Fitting a minibinder to a Phytophthora Crinkler protein

How does a small protein cover an oily surface while accommodating the charges around it? That is the problem posed by this site on a Crinkler (CRN) family protein from Phytophthora, here approached with a two-helix, 72-residue binder. Every structure and every effect on binding below comes from computation, not experiment.

Target, possibly a single domain: MWWNIAVDSGYALSKMGRIVGTEQLLKVYKCAQSIGAGFLGTAYELLLHNVVHGASAKGESVVLKTQQGSEFDRIEIRVPHVNSSGEDEETCYACLATLNKDTYWYPAYPFFPFIDAVTMCKVFSSTSGHSKTVVAYIQVTTQKEKKFKPDRLKRLNEEIYKNPQLKDLKRAFVVVGPDSNVCKTFHLRDAPDQGAFLTVVSCFDPDLL

Starting binder: MDEKEEIAKMLTEVYNLQFIGFLLRIIELAEKLKNKDKEEKEKIKKEAQKLYDEFKKKQKKIKKIIKKFLKN

The two are predicted to dock like this:
Amino acid sequence: MWWNIAVDSGYALSKMGRIVGTEQLLKVYKCAQSIGAGFLGTAYELLLHNVVHGASAKGESVVLKTQQGSEFDRIEIRVPHVNSSGEDEETCYACLATLNKDTYWYPAYPFFPFIDAVTMCKVFSSTSGHSKTVVAYIQVTTQKEKKFKPDRLKRLNEEIYKNPQLKDLKRAFVVVGPDSNVCKTFHLRDAPDQGAFLTVVSCFDPDLL
Amino acid sequence: MDEKEEIAKMLTEVYNLQFIGFLLRIIELAEKLKNKDKEEKEKIKKEAQKLYDEFKKKQKKIKKIIKKFLKN
């Protein structure tokens, strides 16, 4: 049965993951960008996850520059661990209930809706001069528009409320795009009213790698 | 573990393997883009689009199977 063969290939997937690193994903992204291919968004998402993984191994931060939606200047992701887990929608939600505060998580399940990663991070405010630790629900996109989904947010919050390490932290919804100019005009449809839920549009530009 | 959950995990793994295979093929094409004229670049673009379309077709099939299995 080919199901058994697919399960046994978990070892092969781990080995292939060592071949496809940040440098290779940057090449895939640049290729997609150069030829106008439809896989650009997927390539950007995986590139971001791998950049975070590389930075975490070096004890370094990944910086997202705020373009809209907040008094905060920037967001810093600095966590020592990166984990990809959850093989279906329900197990992905279960991962959030037990997620460690020191881990950047993204779903192994490719069809997980609404968000692409969850991490503790720091937001920095130019108005107050202070920083604040939040749980970021990250949506990665190369598009100019995305729909905010209140029902999905509610489910994410329910799972984080079960998490003893994260439940007392403020939450943020963070959009990450590759181009500062596009991010400045990015449209989040059905976004929460100002002040109801922290929402940030930010930029991480692969050209600056 | 429910048999349905086990099959969904296997199908997710198959999807991830197909995606890695697609990425490796695209990396090979990306290396060929260096120092190519406009006609050769267009040929490579068409090949990459064909690979992506094939990958999308496989993804759609797997997504349908997963949805049917978890629904029932």

Each candidate carries mutations in the template, the best binder so far.

Problem: Is the N16H candidate predicted to bind more tightly than the starting template?

Solution: Yes, and it becomes the template. Histidine keeps asparagine's hydrogen bond to the backbone of target A108 but stops packing against target L13. The contacts do not explain the gain.

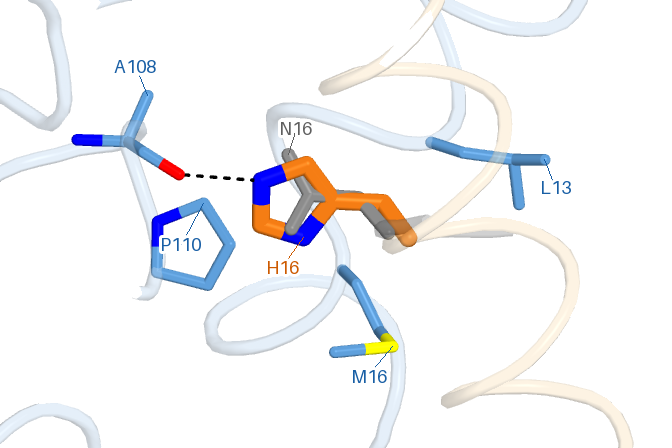
N16H near target L13, M16, A108 and P110, with the old side chain gray, the new one orange and the target's residues blue. In every panel, a dashed line is a polar contact in that particular model; a bond that most other predictions lack is treated as absent in the text.

Problem: Could E13R+L33W boost affinity for the target?

Solution: No, predicted affinity falls, and the template stays. Arginine rests against target V7, which glutamate only grazes, while position 33 trades target C31 for S34. Either mutation could be responsible.

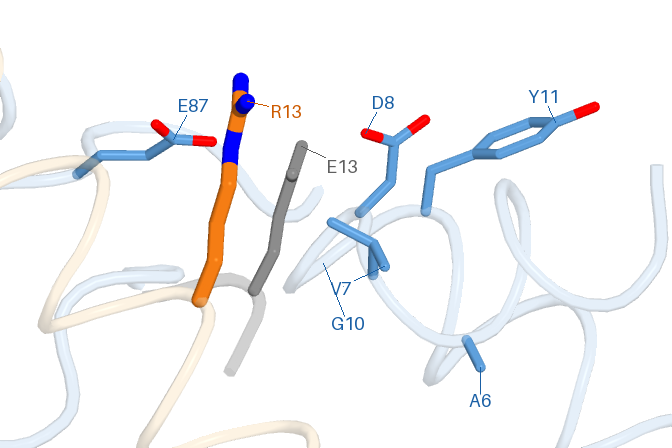
E13R near target V7, D8 and E87.

Problem: Does H16I+Y52K+K63F+I66M leave binding unchanged?

Solution: No, predicted binding drops sharply, and the candidate cannot be placed reliably. In the template, H16 and Y52 hydrogen-bond to the target backbone at A108 and G38, while K63 and I66 touch target F111 and Y109. Isoleucine's side chain cannot hydrogen-bond, but no mutation can be blamed individually.

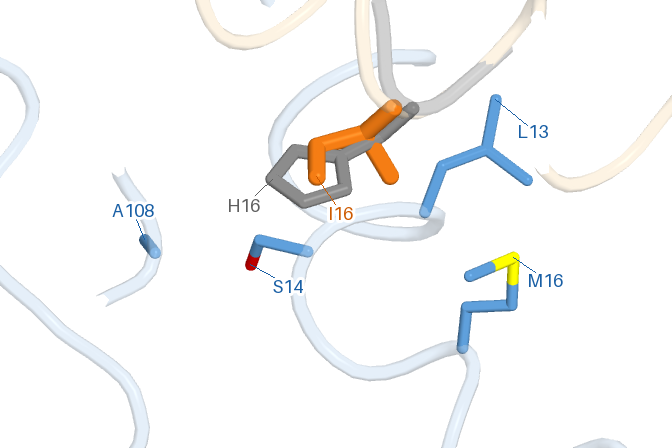
H16I, laid onto the earlier design's pose, near target L13, M16 and A108.

Problem: Does F22Y+E31D tighten binding?

Solution: No, modelled binding is far weaker, with no dependable pose. Tyrosine adds a hydroxyl to the ring lying against target F39, and aspartate shortens the acid paired with target K27. Either could disturb the fit.

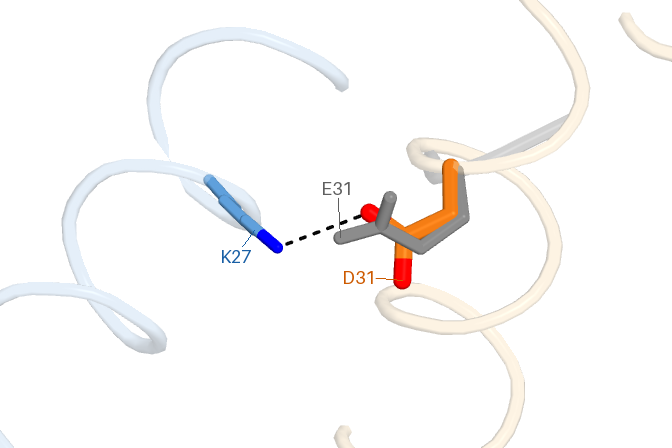
E31D beside target K27.

Problem: Could F22M alone raise affinity?

Solution: No, predicted affinity falls steeply, and the pose is again uncertain. Methionine is oily but flexible, and it lacks a ring. Together with the tyrosine result, this suggests that target F39 prefers an unmodified phenyl partner.

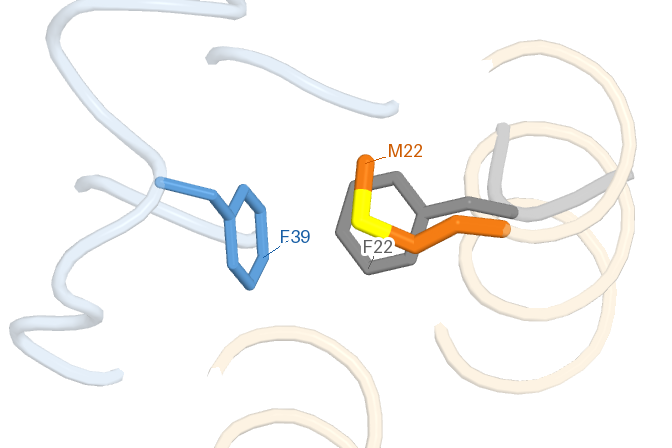
F22M beside target F39.

Problem: Does binding stay level with L23F+E31S?

Solution: No, computed binding is much worse, and no convincing arrangement emerges. A ring may crowd the spot where leucine meets target V28, and serine cannot form a salt bridge with target K27. The two effects cannot be separated here.

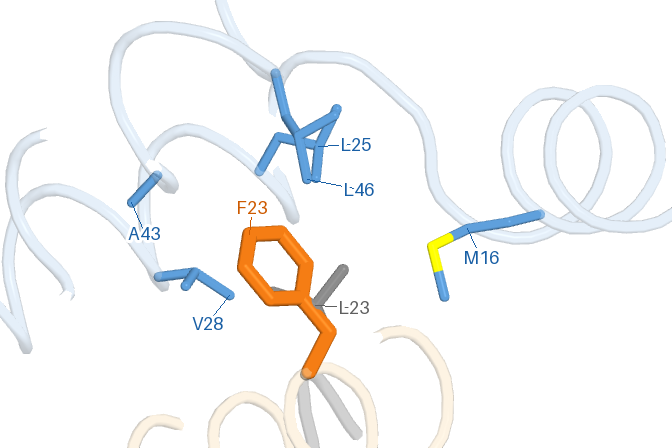
L23F among target L25, V28 and L46.

Problem: Does the I20N+K34E+L70K candidate bind more tightly than the template?

Solution: Yes, by prediction, and all three mutations are kept. Position 34, previously without a steady contact, now forms a salt bridge with target K27, while binder E31 switches to target R18. N20 retains isoleucine's contacts with target L13 and M16, and position 70 leaves target D88 to brush E89. Reversing a charge near K27 plausibly helps, though the credit belongs to the set.

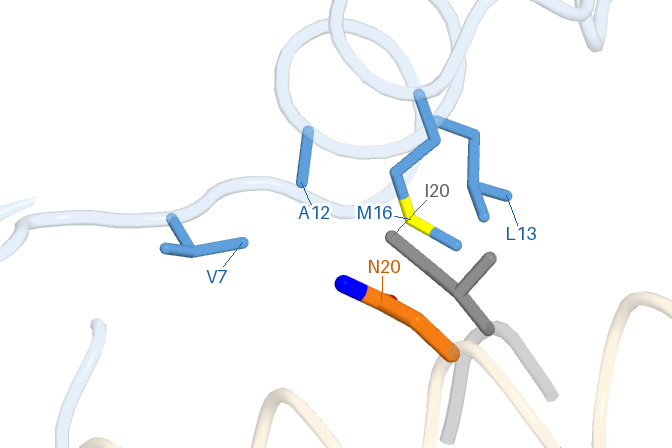
I20N near target L13 and M16.

Problem: Could I27M+E31Q+K45F+A48W strengthen binding?

Solution: No, predicted binding collapses, leaving no trustworthy pose. The mutations replace the isoleucine nestled among target V20, Q24 and V28, neutralize the partner of target R18, and introduce large rings near target I35. Crowding and lost charge pairing are both possible causes.

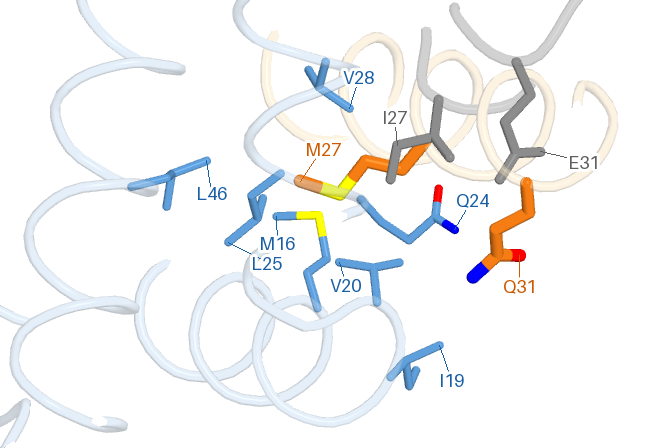
I27M and E31Q, with target V20, Q24 and V28 among the residues drawn.

Problem: Does A30L leave binding as it is?

Solution: No, modelled binding goes down greatly. Alanine sits against target K27 and C31, whereas leucine meets V28 and C31. Binder L23 also loses target L25, and E31 loses target R18. The larger side chain probably shifts a closely fitted helix.

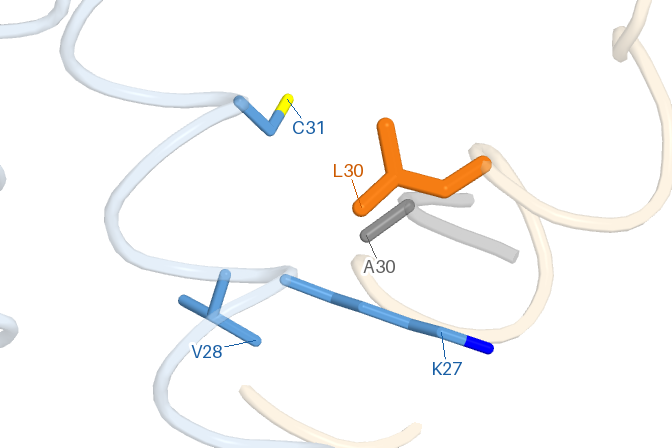
A30L near target K27, V28 and C31.

Problem: Does A8I give a tighter binder?

Solution: Yes, predicted binding improves, making this the template. Alanine has no steady partner, but isoleucine reaches target D88, and binder L23 gains target L46. Here extra bulk seems to fill unused space.

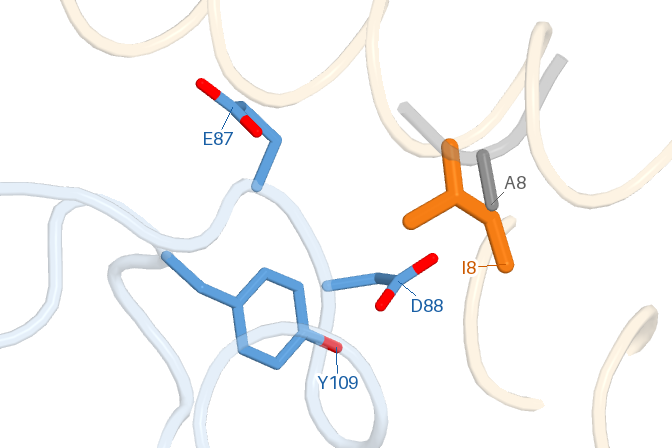
A8I near target E87, D88 and Y109.

Problem: Could L23W increase affinity?

Solution: No, computed affinity is far lower. Tryptophan keeps target V28 and L46, loses L25, and adds F39, T42 and A43. Meanwhile, binder I27 loses target Q24 and A30 loses target K27. As phenylalanine hints earlier, a ring here may unseat its neighbours, however much it touches.

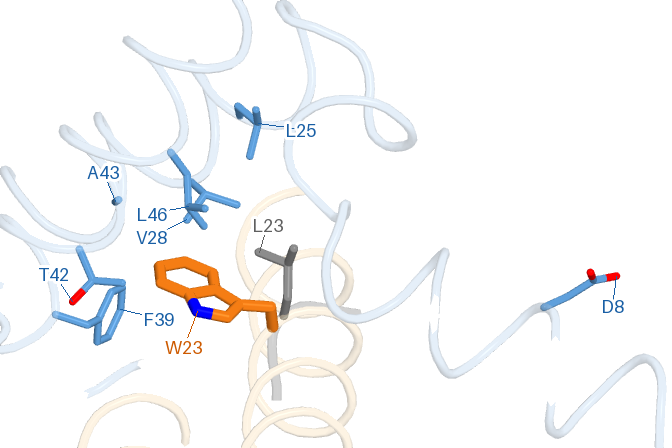
L23W among target V28, F39, T42, A43 and L46.

Problem: Is binding unchanged by F19L+F69I?

Solution: No, predicted binding goes up, and both mutations enter the template. Leucine keeps target L46 but gives up T42, while position 69 has no steady target contact before or after. Binder E31 takes over target K27 from E34. The smaller residue at 19 may seat better, though it is not tested alone.

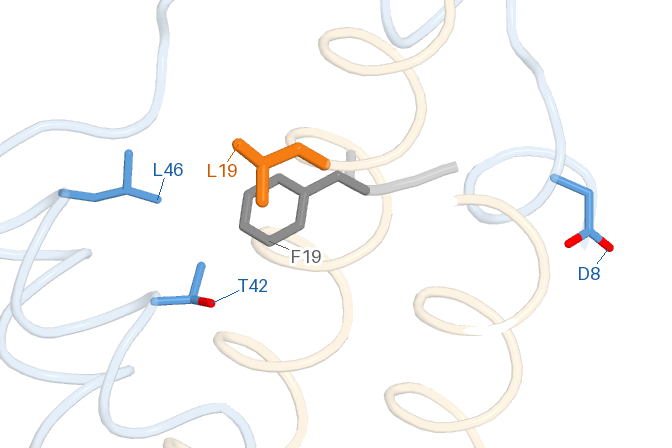
F19L near target D8, T42 and L46.

Problem: Does E13R by itself bind more tightly than the template?

Solution: No, modelled binding is essentially the same, so the template stays. Glutamate has no steady contact, while arginine forms a salt bridge with target E87. Water competes well for exposed charges, which may explain the lack of benefit.

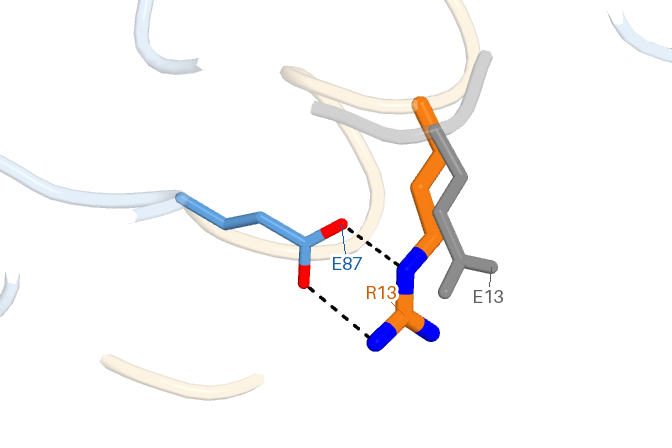
E13R beside target E87.

Problem: Could R25D+E31M+K63E improve affinity?

Solution: No, it is predicted to reduce it. Position 25 has no steady partner either way, and position 63 still rests on target F111. Methionine at 31 gives up the salt bridge with target K27, a plausible but unisolated cause.

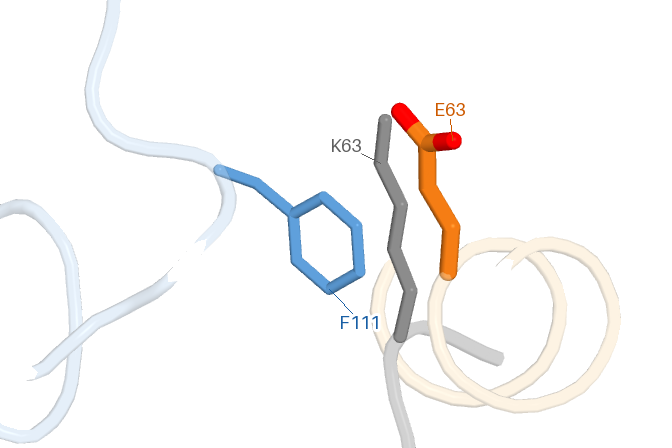
K63E beside target F111.

Problem: Does Y15W+L33W leave binding unaffected?

Solution: No, computed binding drops heavily. Position 15 still lies on target P110, and position 33 goes from grazing target C31 and I35 to pressing on S34 and I35. Both candidates containing L33W lose ground, which casts suspicion on its bulk without proving the case.

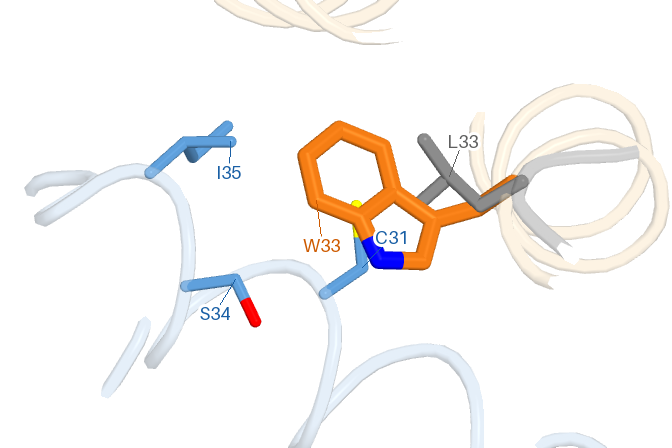
L33W near target C31, S34 and I35.

Problem: Is the L24V candidate a tighter binder?

Solution: No, predicted binding is about level, and leucine stays. It only skims target V20, and the shorter valine has no steady contact. Little seems to depend on that light touch.

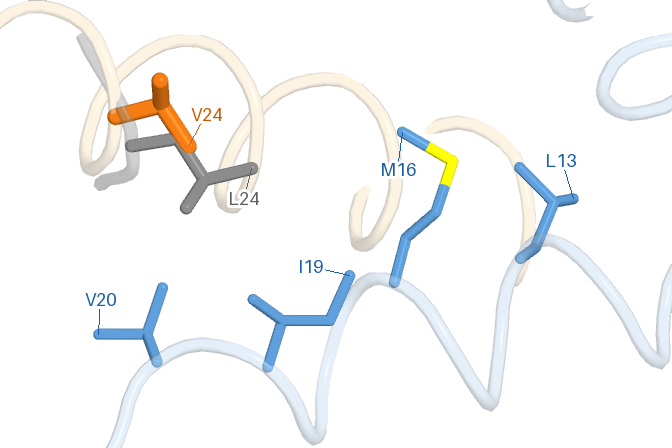
L24V near target I19 and V20.

Problem: Could K9A+E13R+A48V+Y52G boost affinity?

Solution: Yes, predicted affinity rises, and all four mutations are kept. Position 9 still touches target E87, with which R13 forms a salt bridge. Valine packs against target C31, I35 and F39, where alanine merely grazes the latter two. Glycine surrenders tyrosine's hydrogen bond to the backbone of target G38 and most of its packing on F39. Binder I8 also gains target Y109, and E34 regains target K27. Since E13R alone is neutral, the gain probably needs the other mutations, perhaps through repacking around F39.

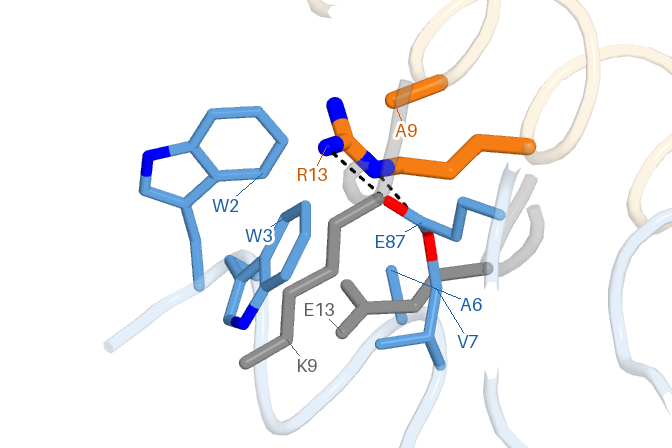
E13R and K9A near target V7 and E87.

This candidate is the best overall, with a confidently modelled interface and far stronger predicted binding than the starting binder.

Final binder: MDEKEEIIAMLTRVYHLQLNGFLLRIIELAEKLENKDKEEKEKIKKEVQKLGDEFKKKQKKIKKIIKKIKKN

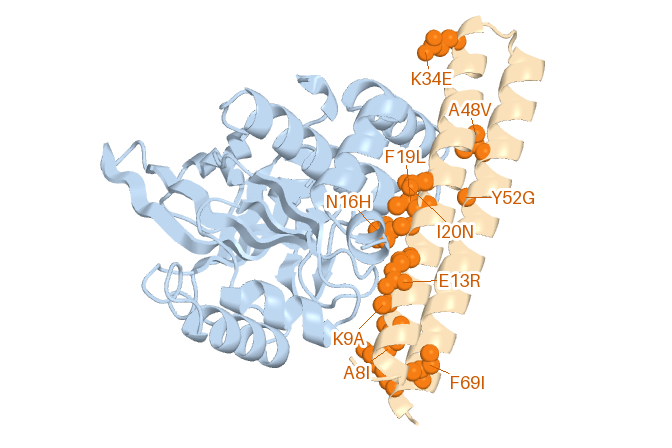
The final complex, with the target pale blue, the binder pale orange and side chains that differ from the start shown as orange spheres.

What, then, does this target want? The predictions favor a closely fitted oily core: binder F22 against target F39, leucines at 19 and 23 against target L46, I26 and I27 over target V28, and a small A30 beside target C31. Moderate branched side chains suit binder position 8, near target D88 and Y109, and appear to suit 48, near target I35 and F39.

Around that core, they favor histidine at binder position 16, hydrogen-bonded to the backbone of target A108, and acids at 31 and 34 facing target K27. Binder R13 and K70 pair with target E87 and E89, though neither shows a benefit of its own. Binder T12, Y15 and I66 cover the target loops around E87, P110 and F111.

The predictions argue against enlarging binder positions 23 or 30 and against replacing F22. Less certainly, since these mutations come only in combinations, they disfavor tryptophan at 33 and giving up glutamate at 31. Added bulk looks useful where space is open and costly where the fit is already close.